# Side-chain replacements in an antibody against a bacterial Nudix hydrolase domain

The target, a bacterial Nudix hydrolase domain-containing protein: MAHITRGEAEDRLATWSRREIDNSDGRLRASAVAITVIHRAGVPGIWVLKRPASMRNHAAQFALPGGRLDPGETARGAALRELDEELGIALGDDAVVGVLDDYETRSGYLMTPIVCWVDGDPEITPNPDEVQNVFFVTFNDLAAAPRFISIAESDRPVIQLPIANSLVHAPTAAVIYQFAQVVLAGLKTRVYDLEQPVFAWK

The starting binder, an antibody Fv: VH: QVQLQQSGAELARPGASVKLSCKASGYTFTDYWMQWLKQRPGQGLEWIGAIFPYSGNTKFTQKFKDKATLTADKSSTTAYMQLSSLASEDSAVYYCARRDLPTIVIAYWGQGTTLTVSS VL: QAVVTQESALTTSPGETVTLTCRSSTGAVKSYEAVNWVQEKPDHLFTGLIGGMDNRFPGVPARFSGSLIGDKAALIITGAQTEDEAIYFCALQGEDYTVFGGGTKLTVL

Structure prediction before any mutation:
Amino acid sequence: MAHITRGEAEDRLATWSRREIDNSDGRLRASAVAITVIHRAGVPGIWVLKRPASMRNHAAQFALPGGRLDPGETARGAALRELDEELGIALGDDAVVGVLDDYETRSGYLMTPIVCWVDGDPEITPNPDEVQNVFFVTFNDLAAAPRFISIAESDRPVIQLPIANSLVHAPTAAVIYQFAQVVLAGLKTRVYDLEQPVFAWK
Amino acid sequence: QVQLQQSGAELARPGASVKLSCKASGYTFTDYWMQWLKQRPGQGLEWIGAIFPYSGNTKFTQKFKDKATLTADKSSTTAYMQLSSLASEDSAVYYCARRDLPTIVIAYWGQGTTLTVSS
Amino acid sequence: QAVVTQESALTTSPGETVTLTCRSSTGAVKSYEAVNWVQEKPDHLFTGLIGGMDNRFPGVPARFSGSLIGDKAALIITGAQTEDEAIYFCALQGEDYTVFGGGTKLTVL
Repeated sequence: MAHITRGEAEDRLATWSRREIDNSDGRLRASAVAITVIHRAGVPGIWVLKRPASMRNHAAQFALPGGRLDPGETARGAALRELDEELGIALGDDAVVGVLDDYETRSGYLMTPIVCWVDGDPEITPNPDEVQNVFFVTFNDLAAAPRFISIAESDRPVIQLPIANSLVHAPTAAVIYQFAQVVLAGLKTRVYDLEQPVFAWK
Repeated sequence: QVQLQQSGAELARPGASVKLSCKASGYTFTDYWMQWLKQRPGQGLEWIGAIFPYSGNTKFTQKFKDKATLTADKSSTTAYMQLSSLASEDSAVYYCARRDLPTIVIAYWGQGTTLTVSS
Repeated sequence: QAVVTQESALTTSPGETVTLTCRSSTGAVKSYEAVNWVQEKPDHLFTGLIGGMDNRFPGVPARFSGSLIGDKAALIITGAQTEDEAIYFCALQGEDYTVFGGGTKLTVL
């Protein structure tokens, strides 16, 4: 994987024509997730969380930091607030380098991915009610080939990523895949047509 | 039930190569990373690396990057580890293992393959 | 790379509570780190016990628990039994690595 600087990531995101879902009628529950780039001993990567088993079924246990927007809140504001609540770090607006495509979940959420960039390895204090483990997934790990499978319930392929020593599913896998393709590899990949496993539809 | 069946003991000369196998059953072979580990007599465990059988992607501890080659055959649900340029320090018991996803316990272990490198 | 340190040997008696510890050379073990505990019995019989710090694998007896105590990960055996005599390895798991300690030989007399 080629080295990507913060400036290169900003440039690629600044020219990205993000897909924005019109939710003015409130059909979907608005949410945001944070793709948070950190650098551990000079090695760039992102945080991926394992949720406590008691919160979700085991196949939905890997996630990005994030949650629903509060009333009147922006997606950017929600992503930064959720980082603080879930990981105990307070990032300012200057950490945000861009926004990727909105993704509509089968469960009725509009998910907006916010890309944050930290040049170091900040100390975190994860909230044990929300976070069991934190995995550092390197940019090199994100070059791993995705798996696309067919399911009987949909004409759309389901994406899976072999990261976090596991197999991560959509929606999380779709969002991470777009980050790797667009930001890290400079490609024009869209993920809105990727399907979610049936266990995630409720 | 998950089962990992490893190939039998190997005797090799210094400088040779050997290919160890790990046959998986009782689960979808292509859904899980397969781990490889080394245990020398009187020493602890060393993690060699892992392979994702679906794609063939691999990860290695640095010291094993030039020693071990990991492959997988999806049709036979068998993972392989080839060890090259064998030396006396390669004499050990080698294990394949798989994690349980919910607990991330290294839950399932092969029985081990003993490799003896001697002249 | 991190060095993981464990007690070389511990002795306990049936019914007693014993605590095995796991220390990292790079600093305090964090509550969110993926720590694994594995049991080795004679003839290279390995059994995974604990993952992710404190998640017990199904079927592992409830007397085994994982926790963080101060700067160290710990395996606690509450009410040790003679069958628990074994070598116990801890491991720190990352995305691209797993580092094992040297193992603790537990004797139950």

Numbering runs sequentially along each chain, and binder residues carry a VH or VL label. All structures and outcomes here are computed, and none has been tested experimentally.

The site is mostly strands and loops. In the starting model, VH covers target Arg147, Pro162 and Leu167, while VL lies along target Asn133, Val134 and Phe135 and reaches Glu123. Both chains meet target Asn165. Each design makes one replacement in the current lead, the best sequence so far, which at first is the starting binder.

## VL p.Gly52Val

Benchmarked against the current lead, VL p.Gly52Val ranks far lower for predicted binding. VL Gly52, in CDR-L2, hydrogen-bonds through its backbone to target Asn133. With valine, the model cannot place the antibody reliably. A branched side chain may crowd this close approach or strain a backbone shape that glycine adopts easily.

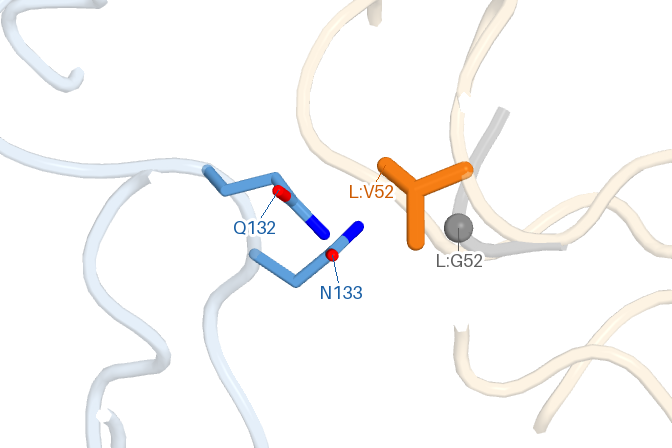
VL p.Gly52Val near target Gln132 and Asn133, with the variant laid onto the earlier pose, the old side chain in gray, the new one in orange and target residues in blue. Here and below, any dashes link polar atoms that lie close in one sampled model; some don't hold up in repeat predictions, and the text doesn't count them.

## VH p.Phe52Tyr

For VH p.Phe52Tyr, predicted binding worsens sharply. The original CDR-H2 ring rests against target Pro162 and Leu167, a nonpolar surface well suited to phenylalanine. Tyrosine adds only a hydroxyl, yet no dependable arrangement of the complex emerges. The patch may offer that polar group neither room nor a hydrogen-bonding partner.

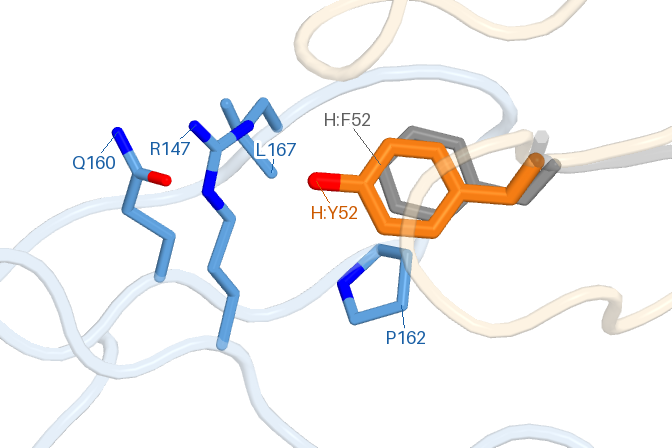
VH p.Phe52Tyr with target Arg147, Gln160, Pro162 and Leu167.

## VL p.Lys30Ser

VL p.Lys30Ser versus the current lead gives the lead a large advantage in predicted binding. VL Lys30, in CDR-L1, forms a salt bridge with target Glu123. Serine is short and uncharged, so it cannot reproduce that pairing, and the variant's position on the target is uncertain. The charge pair may help anchor this edge of the interface.

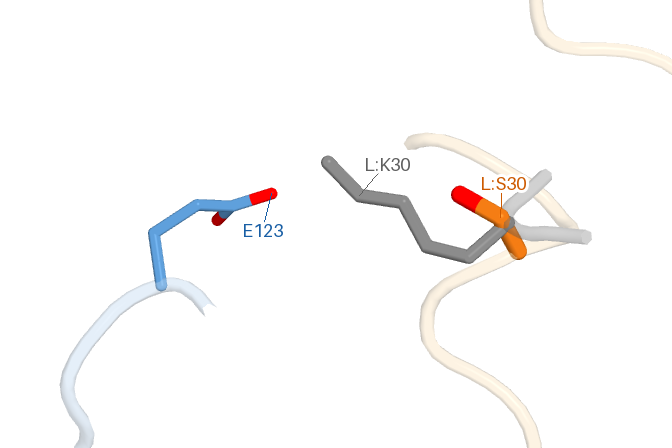
VL p.Lys30Ser near target Glu123, with the variant laid onto the earlier pose.

## VL p.Gly94Lys

The binder is next changed by VL p.Gly94Lys, and what follows is a severe impairment of predicted binding. In CDR-L3, the glycine backbone hydrogen-bonds to target Asn165. The lysine variant yields no trustworthy model of the complex. A long, charged side chain plausibly disturbs the loop shape that presents this backbone to the target.

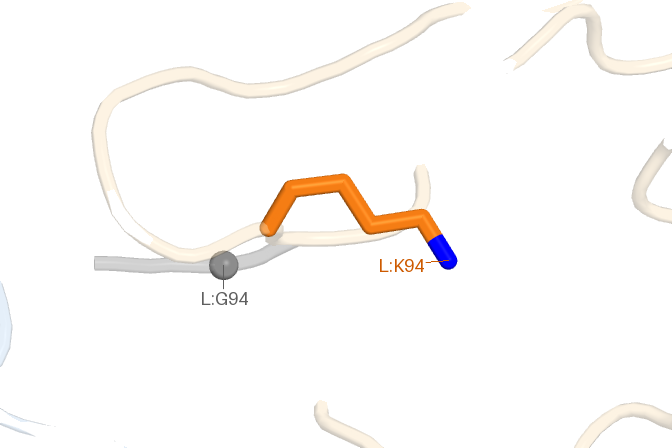
VL p.Gly94Lys, with no target residue close enough to be drawn.

## VL p.Asp96Ser

Swap in VL p.Asp96Ser and the antibody is predicted to be a much weaker binder. VL Asp96, also in CDR-L3, sits near target Asp141, so removing its negative charge might be expected to relieve repulsion. Instead, the docking becomes unreliable. The contacts do not explain this, though the aspartate might support its own loop.

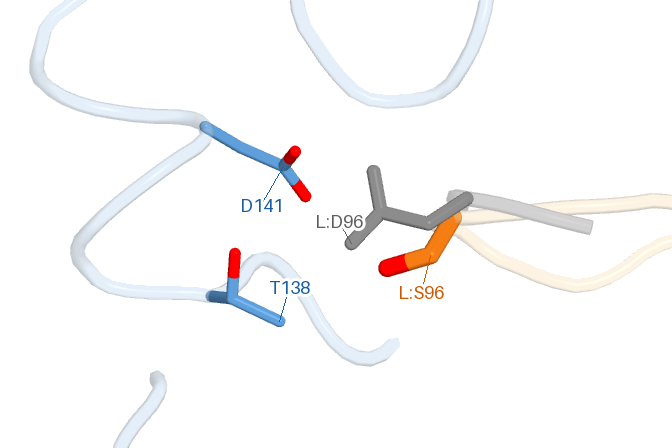
VL p.Asp96Ser with target Thr138 and Asp141.

## VL p.Lys30Tyr

The sequence containing VL p.Lys30Tyr is predicted to bind far more loosely. Tyrosine has more reach than serine and can donate a hydrogen bond, but it cannot replace the salt bridge to target Glu123. Again the binding geometry is unresolved. A small and a large neutral residue both fare badly, which points to the positive charge as the useful feature.

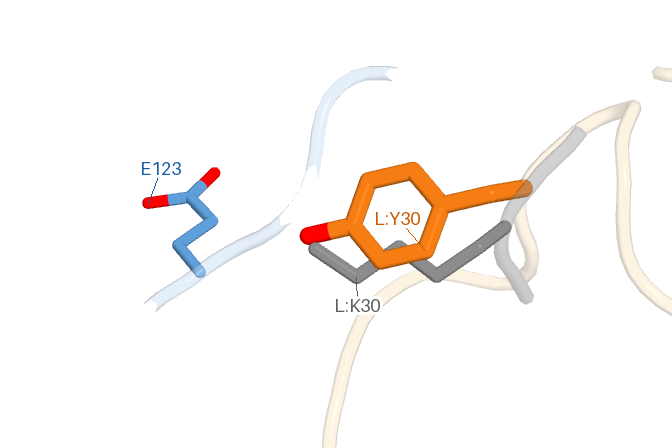
VL p.Lys30Tyr with target Glu123.

## VH p.Arg99Lys

Measured against the current lead in the model, VH p.Arg99Lys ranks higher for predicted binding. The CDR-H3 arginine lies against target Asn165, whereas lysine only grazes it, and VH Asp31 loses its contact with target Leu167. These changes do not account for the gain. Lysine keeps the charge with a slimmer tip, which may fit more easily here. This design becomes the current lead.

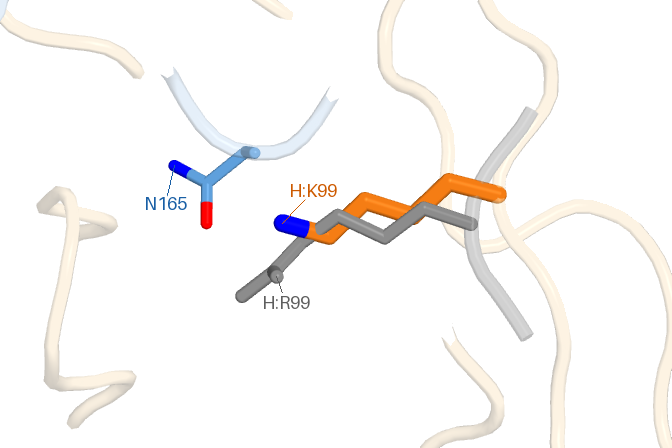
VH p.Arg99Lys with target Asn165.

## VL p.Ala34Asn

With VL p.Ala34Asn, predicted binding worsens. The alanine, in CDR-L1, nestles against target Phe135. Asparagine trades that contact for hydrogen bonds to target Asn133 and the Val134 backbone. Elsewhere, VH Asp31 regains target Leu167, and the backbones of VH Leu101 and Pro102 bond to target Lys50 and Gln132, respectively.

However, VH Ile104 leaves target Lys50, and VL Tyr32 loses its backbone hydrogen bonds to target Asn133 and Val134. The asparagine appears to displace an existing pairing along this strand, so its new bonds come at a price.

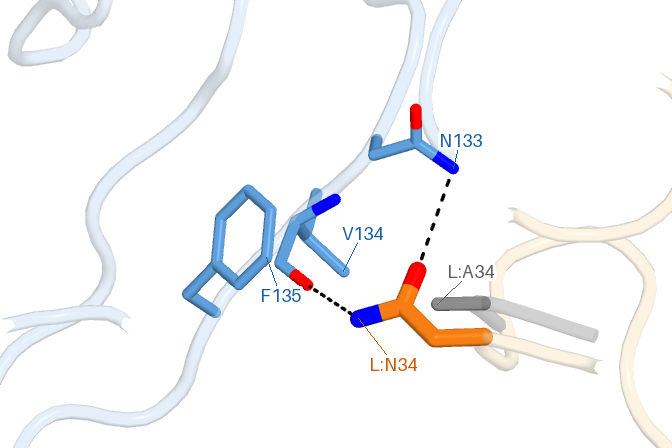
VL p.Ala34Asn with target Asn133, Val134 and Phe135.

## VL p.Thr98Phe

Between VL p.Thr98Phe and the current lead, the variant has a large advantage in predicted binding. The CDR-L3 threonine has no consistent contact with the target, and phenylalanine merely brushes target Asn165. The larger changes are around it. VL Tyr97 now settles against target Ala164 and Asn165, VH Asn57 meets target Ala144, and VL Glu95 moves away from target Ile163 and the like-charged Asp141.

The ring probably acts indirectly, bracing CDR-L3 in a shape that suits the target's loop. The replacement joins VH Lys99 in the current lead.

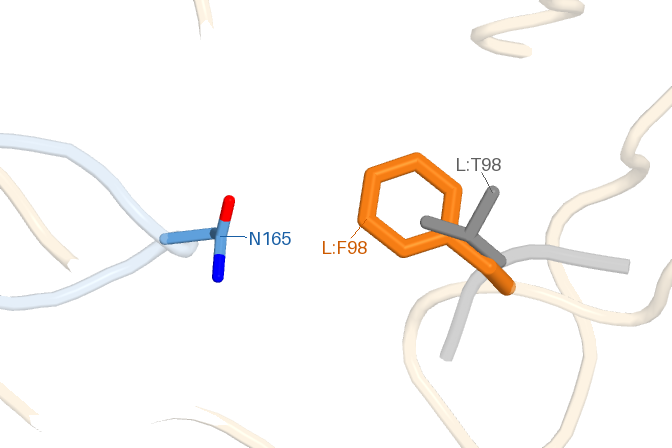
VL p.Thr98Phe with target Asn165.

## VH p.Phe52Leu

Changing the binder by VH p.Phe52Leu brings a large impairment of predicted binding. Leucine still contacts target Pro162 and Leu167, as phenylalanine does, but nearby VH Asn57 loses target Ala144. Being hydrophobic is apparently not enough. Together with the tyrosine result, this suggests that the patch prefers a broad, flat ring without a polar tip.

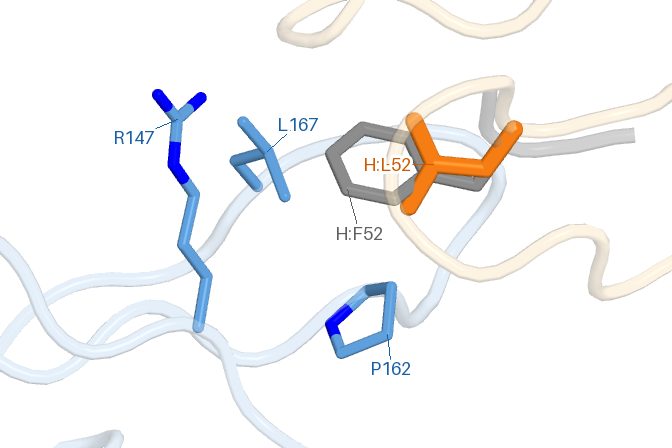
VH p.Phe52Leu with target Arg147, Pro162 and Leu167.

## VL p.Ala34Gln

Put in VL p.Ala34Gln and the antibody ends up a much weaker binder in the prediction. Where alanine fits against target Phe135, glutamine leaves the model without a convincing placement. It is longer than asparagine, which also lowered predicted binding. Both results fit a tight space that favors a small, nonpolar side chain.

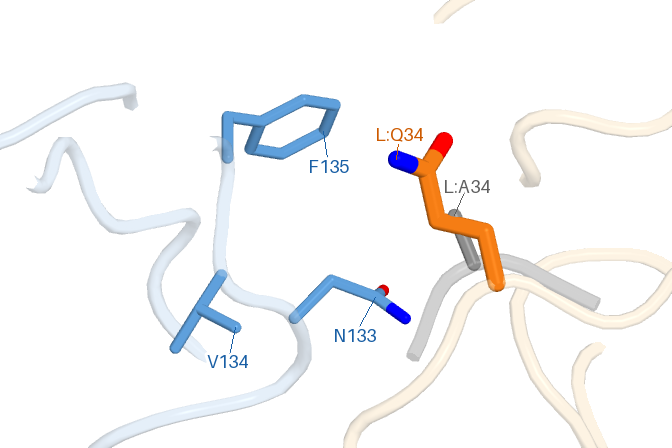
VL p.Ala34Gln with target Asn133, Val134 and Phe135.

## VH p.Trp33Thr

The sequence carrying VH p.Trp33Thr is expected to bind much more loosely. In the current lead, this CDR-H1 tryptophan spans target Pro162, Asn165 and Ser166 and hydrogen-bonds to the Ser166 backbone. Threonine keeps only a glancing contact with Asn165.

VH Phe52 gains a contact with target Arg147, but VH Lys99 loses the hydrogen bond it now makes to target Asn165. VL Tyr97 also leaves target Ala164, and the salt bridge from VL Lys30 to target Glu123 breaks. Such widespread losses suggest that the indole helps seat both chains.

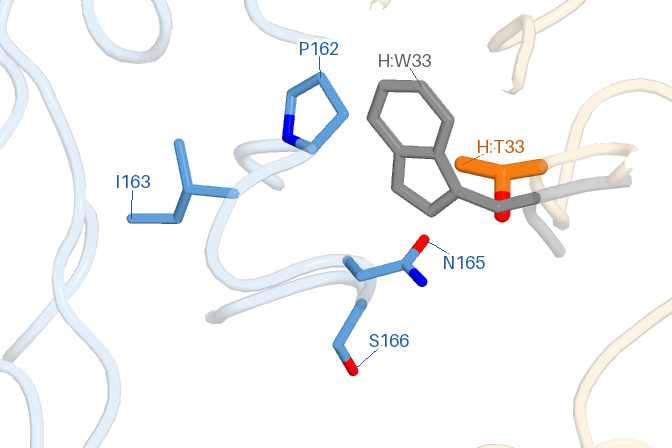
VH p.Trp33Thr with target Pro162, Ile163, Asn165 and Ser166.

## VH p.Tyr54Gly

Compared with the current lead, VH p.Tyr54Gly ranks far lower for predicted binding. The CDR-H2 tyrosine lies against target Arg147, and aromatic rings make good partners for arginine's flat, charged end. Glycine makes no lasting contact, and the antibody adopts a different pose. Losing the ring, perhaps along with added loop flexibility, seems to undermine the original orientation.

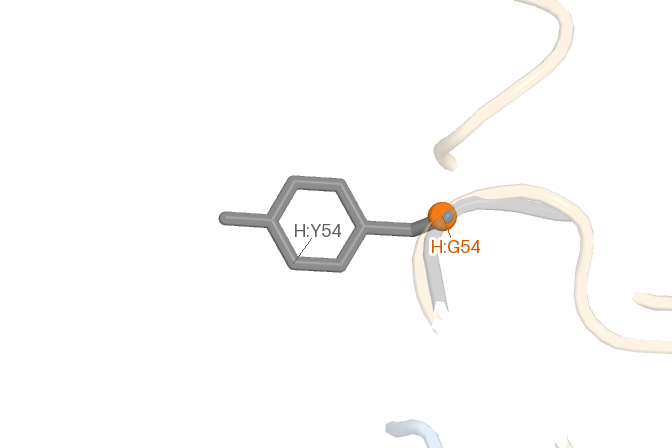
VH p.Tyr54Gly, with the old binder laid onto the new pose and no target residue close enough to be drawn.

## VH p.Asp31Glu

Under VH p.Asp31Glu, predicted binding worsens greatly. The CDR-H1 aspartate forms a salt bridge with target Arg147. Glutamate has the same charge and an extra methylene, but the antibody docks differently, and the residue's backbone bonds to target Ser150 instead. The original pairing probably depends on side-chain length as well as charge.

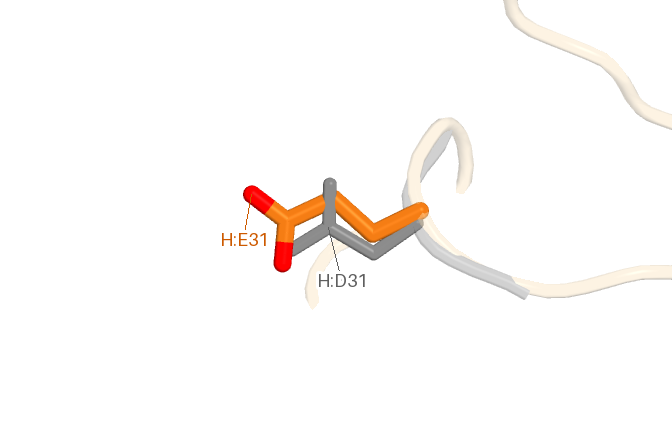
VH p.Asp31Glu, with the old binder laid onto the new pose and no target residue close enough to be drawn.

## VH p.Pro102Glu

VH p.Pro102Glu against the current lead gives the variant the advantage in predicted binding. This CDR-H3 position keeps its backbone hydrogen bond to target Lys50, and glutamate adds a contact with target Ala60. Its longer reach may explain the gain. A negative charge near Lys50 could also help, although no salt bridge is modelled. The replacement is carried into the current lead.

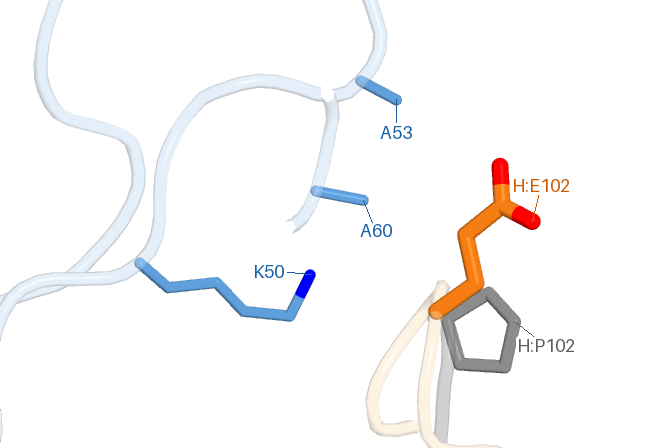
VH p.Pro102Glu with target Lys50, Ala53 and Ala60.

## VL p.Phe98Ser

When the binder is changed by VL p.Phe98Ser, predicted binding is badly impaired. Phenylalanine's light touch on target Asn165 disappears, and serine has no stable contact of its own. VH Gln35 and VH Lys99 lose their hydrogen bonds to target Asn165, while VL Asp96 comes close to the like-charged target Asp141. With serine and threonine both trailing phenylalanine, the ring likely helps organize the residues that hold Asn165.

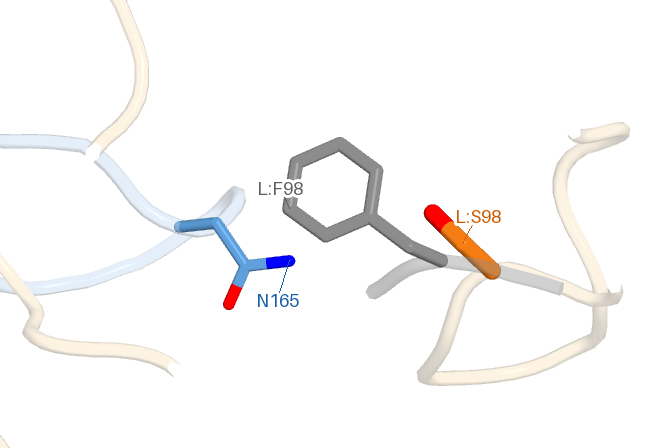
VL p.Phe98Ser with target Asn165.

## VH p.Tyr54Phe

Swap in VH p.Tyr54Phe and the antibody is predicted to bind about as well as the current lead. Phenylalanine preserves the contact with target Arg147, although VH Lys99 no longer presses against target Asn165. Set beside the glycine result, this suggests that the ring matters and the hydroxyl is dispensable. The current lead keeps tyrosine.

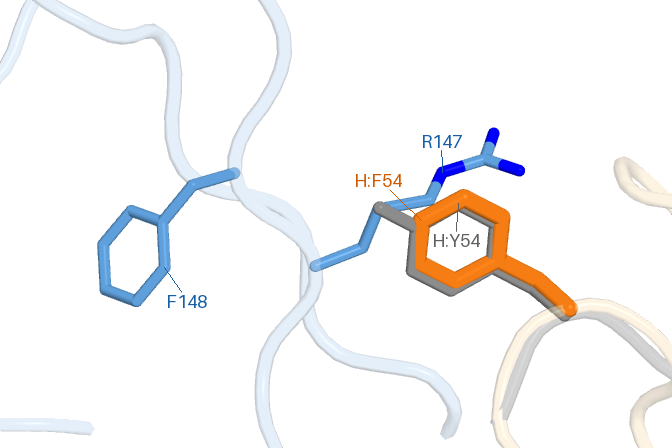
VH p.Tyr54Phe with target Arg147 and Phe148.

## The final design

The best design combines VH p.Arg99Lys, VL p.Thr98Phe and VH p.Pro102Glu. It ranks far above the start for predicted binding, and its interface is modelled with confidence.

Its sequence: VH: QVQLQQSGAELARPGASVKLSCKASGYTFTDYWMQWLKQRPGQGLEWIGAIFPYSGNTKFTQKFKDKATLTADKSSTTAYMQLSSLASEDSAVYYCARKDLETIVIAYWGQGTTLTVSS VL: QAVVTQESALTTSPGETVTLTCRSSTGAVKSYEAVNWVQEKPDHLFTGLIGGMDNRFPGVPARFSGSLIGDKAALIITGAQTEDEAIYFCALQGEDYFVFGGGTKLTVL

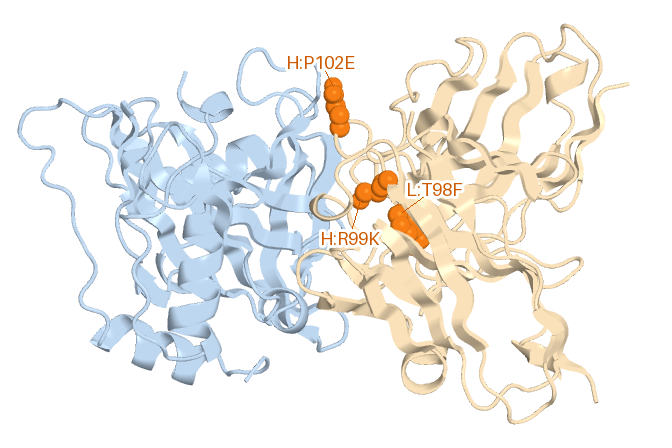
The whole final complex, with the target in pale blue, the binder in pale orange and the side chains that differ from the start as orange spheres.

## What this target wants from a binder

The predictions favor close enclosure of target Asn165, with tryptophan at VH 33, lysine at VH 99 and glycine at VL 94. Phenylalanine at VL 98 appears to support this arrangement from behind. The neighboring Pro162 and Leu167 patch of the target favors phenylalanine at VH 52 over either leucine or tyrosine.

Around the target's charged residues, the models prefer aspartate at VH 31 and an aromatic ring at VH 54 for Arg147, lysine at VL 30 for Glu123, and glutamate over proline at VH 102 near Lys50. Along the target strand from Asn133 to Phe135, they favor glycine at VL 52 and alanine at VL 34, with the backbone pairing of VL Tyr32 intact.

The predictions argue against enlarging those small residues, stripping the aromatic rings or neutralizing VL Lys30. They also favor keeping VL Asp96 over serine, despite its apparent charge conflict in the starting model. Extra hydrogen bonds and conservative-looking replacements both deserve caution here, since either can cost the modelled interface contacts it already has.